How does a small protein hold on to a surface that is partly greasy and partly polar? That was the problem posed by this site on aspartate kinase from the bacterial candidate phyla. Its strands and loops offered hydrogen bonds that water could also supply, while hydrophobic side chains lay close by.

The target sequence was: MGDLIDKIEQNTKIAKVTLHSVVDRQGIAAEIFSALGDHGLNVELISTSSVGRGRSDISFAVLESDLSDVVKLFETIKGNFGAGEIAVNKDRALITIYGTKLATTPGAAGKIFKVLAENGINIDMISASLTVLSIVVEQDRITSAIEAIEKEFPIK

The starting minibinder, 91 residues long, was: SRRARRRRARRVERLAAEAAEEFGITLTPSPDGGGEPAVEISIRDNKNNPKLNALAVALALYLFAPASVDYDDETLDGLVDEAEELLEELQ

Predicted structure:
């Protein structure tokens, strides 16, 4: 268990931008992601949630330093996607958990989520690959989140 | 075996469909094509339930695991069994 997590990285300067009620068409998130990239704006995580009637909310975790430019771009292009309101949640943080055995150890991700829940830490966004688990949390919870994870999974 | 892999694939397909309908789990391949494949996970009305988050991750990893990783059938069956157990506990 001590070698499950190789490294934890954090970024405490994250904002979440949500496009509400985007039309549900194939590739819509990729189109928006591409528009951000064309303007030199990086996306850390994307989350899509159906809101019914062929519509979805799409959230983007972005650097706080890019927030103004992202909002400006979205205001310009939201009509292309049939999107309604643009919402902003500041004061977020990104935890990036690296572990080459993370995906192949059954129950490992569950233990991470259990530890965070036991410490009262809300998870705003999740992205997973075979070797990386990325989680967006509230900025003022980042220290306790990382401490709780490291206590359960000591890092060499 | 090919027969065991097909049974497992059908189990995962049923689990994912049931989870999507009941809990609103959405699994979206990351649009970043340059790095390791990742899955963006969304859960409708997520109340930060650790079992639900774990179920979503288990399903995501199984559905989108790259073929180049040396997974044995026992490990893959373990992931599916975990997903089934989590789903039963959530219902």
């Amino acid at each position: 268990m001590g070698d499950l997590i190789d490294k934890i990285e954090q970024n405490t300067k994250i904002a979440k931008v949500t496009l509400h009620s985007v039309v549900d068409r194939q590739g819509i998130a990729a189109e928006i992601f591409s528009a951000l990239g064309d303007h030199g704006l990086n996306v850390e995580l994307i989350s899509t949630s159906s809101v019914g009637r062929g519509r979805s909310d799409i959230s983007f975790a972005v650097l706080e330093s890019d927030l103004s430019d992202v909002v400006k771009l979205f205001e310009t292009i939201k009509g292309n996607f049939g999107a309604g309101e643009i919402a902003v949640n500041k004061d977020r943080a990104l935890i990036t958990i690296y572990g080459t055995k993370l995906a192949t150890t059954p129950g490992a991700a569950g233990k991470i989520f259990k530890v965070l829940a036991e410490n009262g830490i809300n998870i705003d966004m999740i992205s997973a690959s075979l070797t990386v688990l990325s989680i967006v949390v509230e900025q003022d919870r980042i220290t306790s989140a990382i401490e709780a994870i490291e206590k359960e999974f000591p890092i060499k | 075996s090919r027969r065991a892999r097909r049974r497992r694939a059908r189990r995962v397909e049923r689990l994912a469909a049931e989870a999507a309908e009941e809990f609103g789990i959405t699994l979206t391949p990351s649009p970043d094509g340059g790095g390791e494949p990742a899955v963006e996970i969304s859960i409708r009305d997520n109340k930060n339930n650790p079992k639900l988050n774990a179920l979503a991750v288990a399903l995501a990893l199984y559905l989108f695991a790259p073929a180049s990783v040396d997974y044995d059938d026992e490990t893959l069956d373990g992931l599916v069994d975990e997903a089934e157990e989590l789903l039963e506990e959530l219902q």

At the outset, the binder's second strand paired with the target, its Val39 and Ile41 making backbone hydrogen bonds to target Ala128 and Ile126. Its second helix ran from target Phe113 to Leu130, and its third lay beside the target loop around Thr104.

Every structure and outcome here was computed, so statements about binding describe predicted interface quality, untested by experiment. Each trial began from the best design so far, the parent sequence, and only improvements were carried forward.

## Trial 1: A54D

We begin in the second helix with A54D, which was predicted to weaken binding. The binder's alanine had only grazed target Gly110 and Phe113. Aspartate settled against Gly110 and hydrogen-bonded to its backbone, while binder Pro66 lost contact with target Leu130. The new bond probably did not repay the cost of pressing a larger, charged group against this helix.

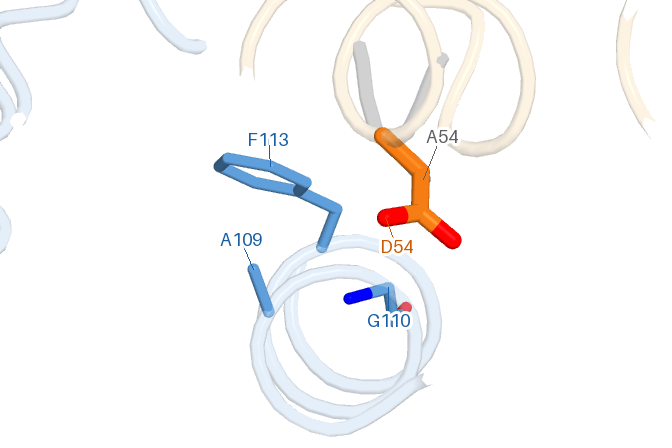
A54D beside target Ala109, Gly110 and Phe113, with the old side chain gray, the new one orange and target residues blue. Here and below, any dashes link polar atoms that lie close in one sampled model; the discussion ignores those that don't recur across predictions.

## Trial 2: N53L

Next door, N53L left predicted binding about the same. Leucine rested against target Phe113 and Ile126 just as asparagine had, and binder Pro31 slipped away from target Ile46. Even with hydrophobic neighbours, a greasier side chain brought no net gain.

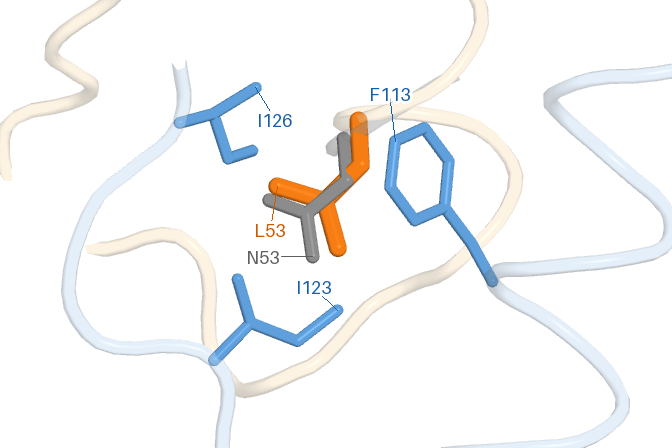
N53L with target Phe113, Ile123 and Ile126.

## Trial 3: P31L, V39E and P50A

Together, P31L, V39E and P50A came out far behind in the prediction, and the binder could not be placed reliably. In the parent sequence, loop residue Pro31 had met target Ala30, Phe33 and Ile46, Val39 had paired with target Ala128, and helical Pro50 had touched target Phe113, Lys114 and Ala117. Losing rigid prolines or charging the pairing strand could each have contributed.

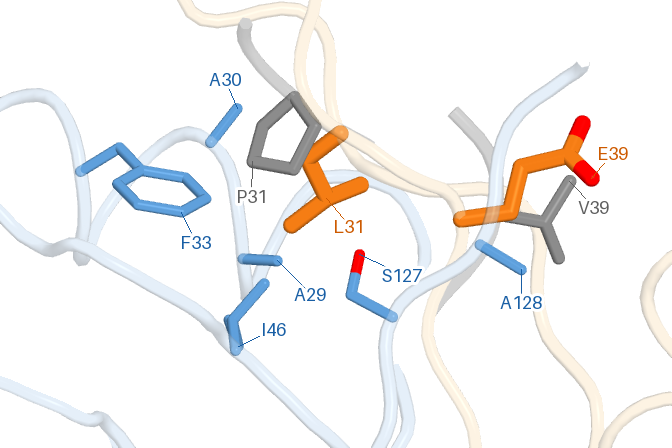
P31L and V39E with target Ala30, Phe33, Ile46, Ser127 and Ala128.

## Trial 4: N53F

With N53F in the second helix, predicted affinity decreased sharply. Asparagine had fitted against target Phe113 and Ile126, but the variant had no dependable bound arrangement. Since leucine had been tolerated, the likely difficulty was the bulk and shape of the ring.

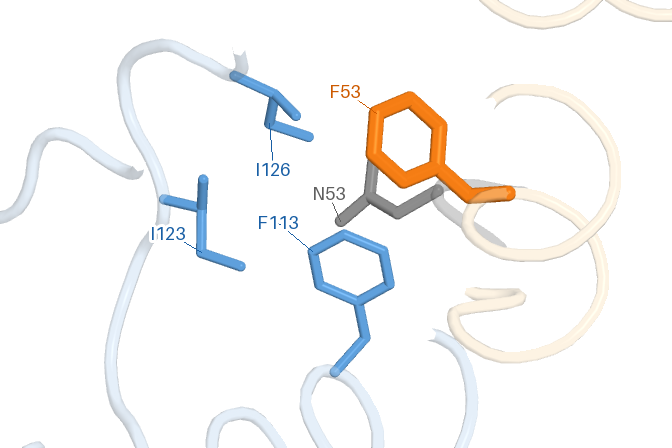
N53F laid onto the parent's pose, beside target Phe113, Ile123 and Ile126.

## Trial 5: E40Q, I41M and A54F

The combination of E40Q, I41M and A54F was expected to hurt greatly. On the binder's strand, Glu40 had hydrogen-bonded to target Ser127 and the Ile46 backbone, while Ile41 had paired with target Ile126. The variant's placement was too uncertain to read new contacts. Phenylalanine at binder position 54 may have crowded the target helix, although the strand replacements could also have been responsible.

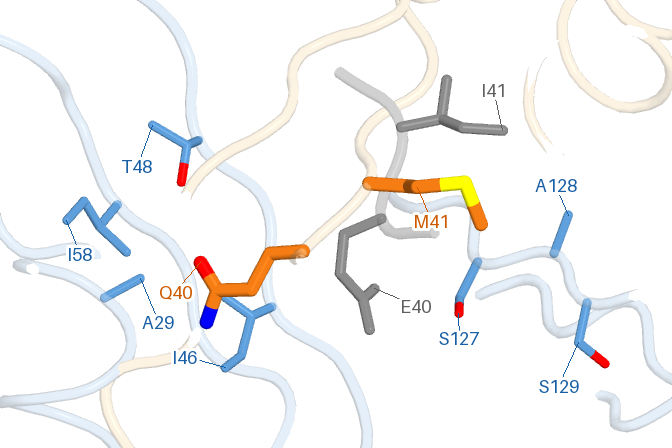
E40Q and I41M laid onto the parent's pose, near target Ile46, Thr48, Ser127 and Ala128.

## Trial 6: P50G, G78I and E82R

Predicted binding was much weaker after the helix replacements P50G, G78I and E82R. Glycine kept only a trace of proline's contact with target Phe113 and Lys114. Binder position 78 traded a faint contact with target Pro106 for one with Thr104, and arginine lost glutamate's contact with Pro106 and its hydrogen bond to the target Gly107 backbone. Both helices thus gave up contacts, so no single replacement could be blamed.

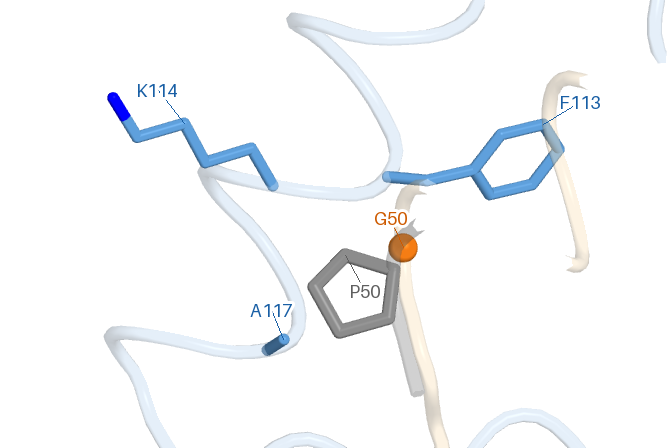
P50G with target Phe113, Lys114 and Ala117.

## Trial 7: L61R

Further along the second helix, L61R was predicted to strengthen binding. Leucine had touched target Ala103, Ser129 and Leu130. Arginine lay against Leu102, Ala103 and Leu130 and hydrogen-bonded to the Ser129 backbone, while the backbone of binder Val39 gained a bond to target Ser127. Think of arginine as a greasy stalk with a hydrogen-donating tip, a combination that plausibly suited these two target loops. Although binder Pro66 lost contact with Leu130, this became the parent sequence.

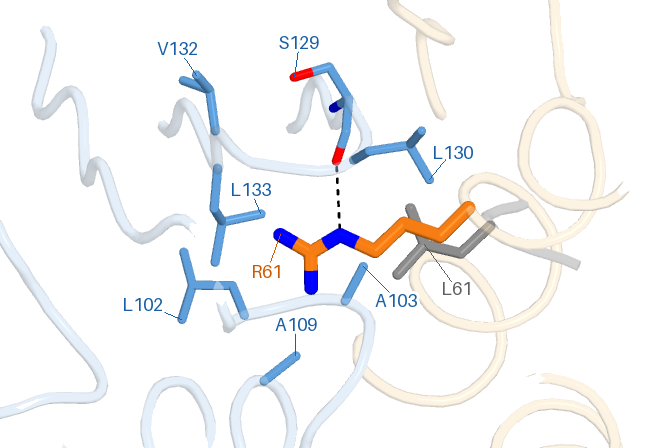
L61R among target Leu102, Ala103, Ser129 and Leu130.

## Trial 8: N48D, A54Y and R61H

Combining N48D, A54Y and R61H decreased predicted affinity substantially. In a binder loop, Asp48 still touched target Asn122 but lost asparagine's hydrogen bonds to that residue and the Ile123 backbone. Binder His61 kept the bond to target Ser129 but no longer reached Leu102 or Leu130. Tyrosine did gain contacts with target Gly107, Ala109 and Gly110, including a hydrogen bond to the Gly107 backbone, but whether these helped could not be separated from the losses.

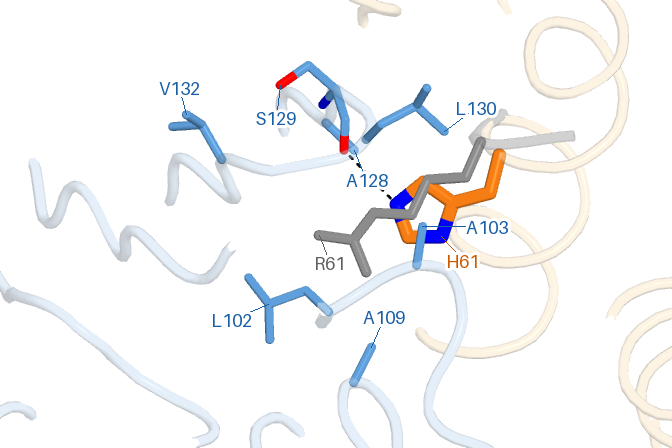
R61H among target Leu102, Ala103, Ser129 and Leu130.

## Trial 9: F64V

F64V, late in the second helix, came out ahead in the prediction. Phenylalanine had made no consistent contact with the target, whereas valine nestled against target Leu130. Notice that the smaller residue made the contact, perhaps because its compact branches fitted where the ring could not. The replacement joined L61R in the parent sequence.

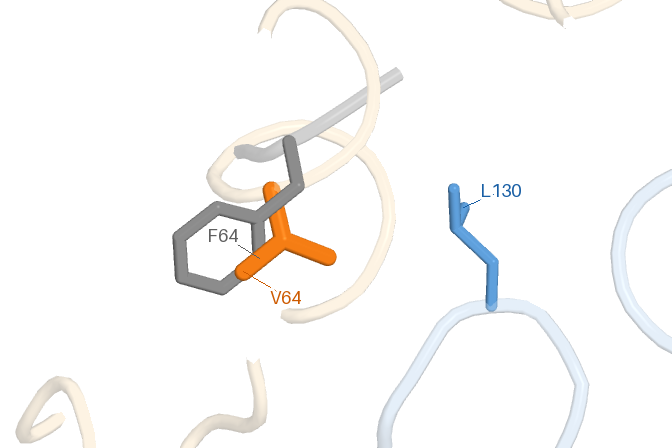
F64V beside target Leu130.

## Trial 10: N53D

Back in the early part of that helix, N53D was expected to hurt. Aspartate retained the contacts with target Phe113 and Ile126, though binder Asn48 lost its packing against target Ile123. Because aspartate and asparagine are nearly the same size, the likely penalty was a charge beside hydrophobic side chains.

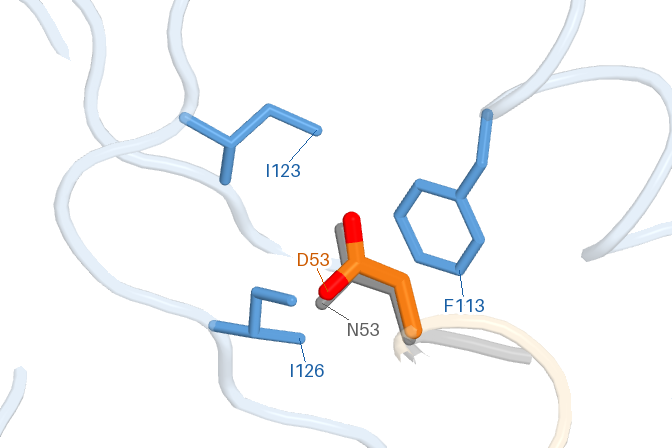
N53D with target Phe113, Ile123 and Ile126.

## Trial 11: S42G

On the second strand, S42G made little difference to predicted binding. Serine had touched target Thr48 and hydrogen-bonded to its backbone, while glycine merely brushed Ser47 and Thr48. A new hydrogen bond from the backbone of binder Ile41 to target Ser47 may have compensated. The parent sequence kept serine.

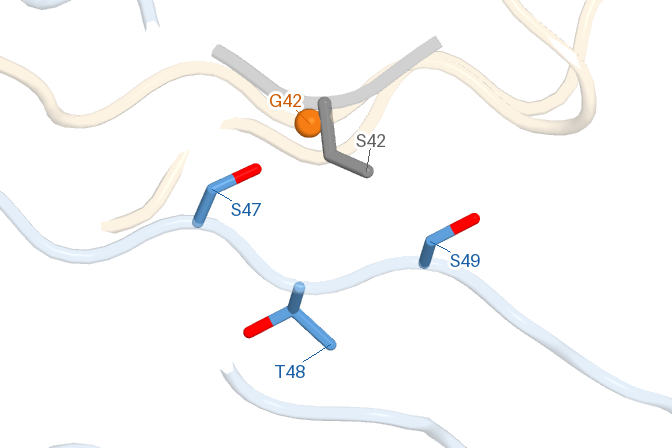
S42G alongside target Ser47, Thr48 and Ser49.

## Trial 12: E40D

Shortening the strand's acidic residue with E40D left predicted affinity essentially level. Aspartate preserved the hydrogen bonds to target Ser127 and the Ile46 backbone, and touched Leu45 as well as Ile46. Either length apparently served, and glutamate stayed.

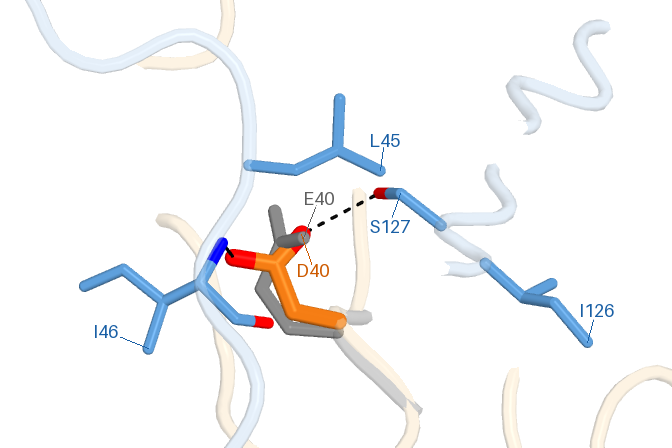
E40D with target Leu45, Ile46, Ile126 and Ser127.

## Trial 13: E36G, R61K and A65G

E36G, R61K and A65G together were predicted to weaken binding severely. Binder loop residue Glu36 had hydrogen-bonded to target Ser129 and Thr131 and to the backbone of Leu130 and Thr131, and glycine kept none of this. Lysine bonded to the target Leu102 backbone but lost arginine's packing and its Ser129 bond. Binder Gly65 only skimmed target Leu130, where alanine had rested. The combined losses around one target loop probably explained the decline.

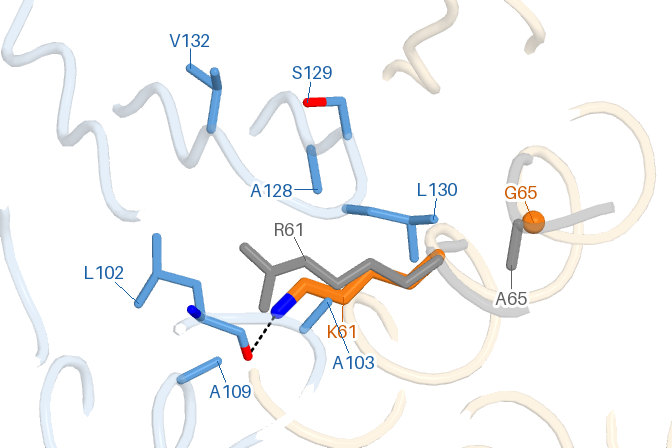
R61K and A65G with target Leu102, Ala103, Ser129 and Leu130.

## Trial 14: G33P, S68N and T75D

With G33P, S68N and T75D, predicted binding was stronger, and all three entered the parent sequence. Binder loop residue Asn68 leaned on target Leu130, which serine had scarcely reached. In the third helix, Asp75 maintained threonine's contact with target Thr104. Binder Pro33, like glycine, had no lasting target contact, though it may have stiffened its loop. None could be credited individually.

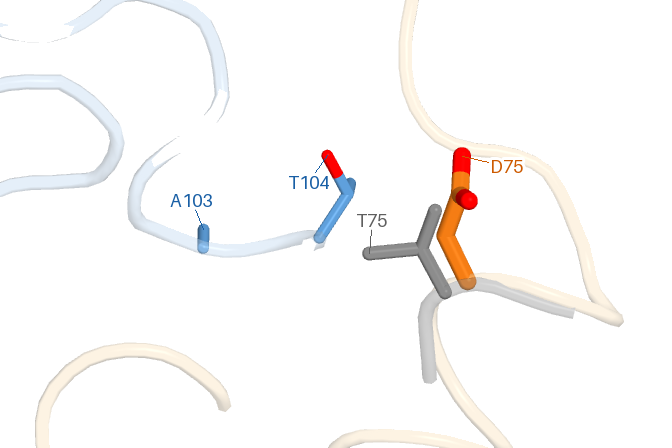
T75D beside target Ala103 and Thr104.

## Trial 15: R61E

Reversing a charge with R61E put the design far behind in the prediction. Of arginine's target partners, glutamate kept only Ala103. Elsewhere, binder Val64 and Glu82 gained contacts, but Glu36, Val39 and Val57 lost interactions with target Thr131, Ser127 and Ala128, respectively. A carboxylate cannot donate a hydrogen bond to a backbone carbonyl, which, with its shorter reach, probably made it a poor substitute.

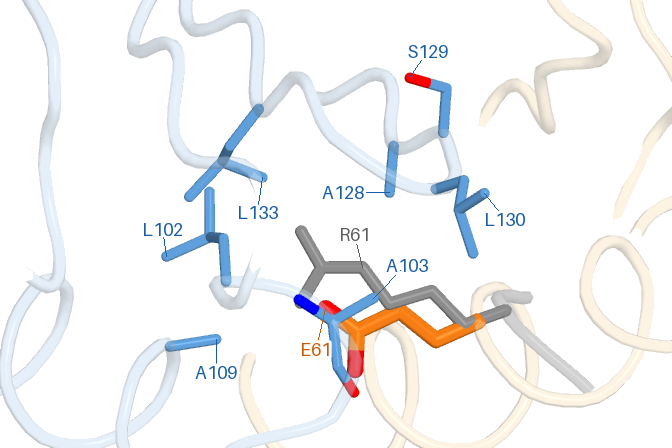
R61E among target Leu102, Ala103, Ser129 and Leu130.

## What this target wanted

The best design came from trial 14 and carried G33P, L61R, F64V, S68N and T75D. Its predicted binding was far stronger than the starting design's, with a confidently modelled interface.

Its sequence was: SRRARRRRARRVERLAAEAAEEFGITLTPSPDPGGEPAVEISIRDNKNNPKLNALAVALARYLVAPANVDYDDEDLDGLVDEAEELLEELQ

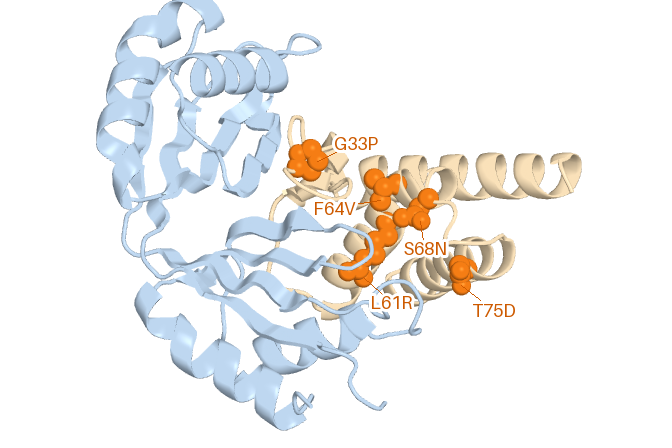
The whole final complex, with the target pale blue, the binder pale orange and side chains that differ from the start as orange spheres.

So what should we take away? The predictions favored a binder strand paired through Val39 and Ile41, with Glu36 bonding to the target loop at Ser129 to Thr131. Either acid served at binder position 40, and serine or glycine at 42. They favored arginine at 61, spanning two target loops, and compact valine at 64, which joined binder Ala65, Asn68 and Tyr71 around target Leu130.

Over target Phe113, the favored design kept binder Pro50 and Val57, a medium-sized neutral residue at 53, and alanine at 54, although aromatic residues at 54 were tried only in combinations. The clearest things to avoid, according to the predictions, were a bulky ring at binder position 53 and negative charge at 53, 54 or 61.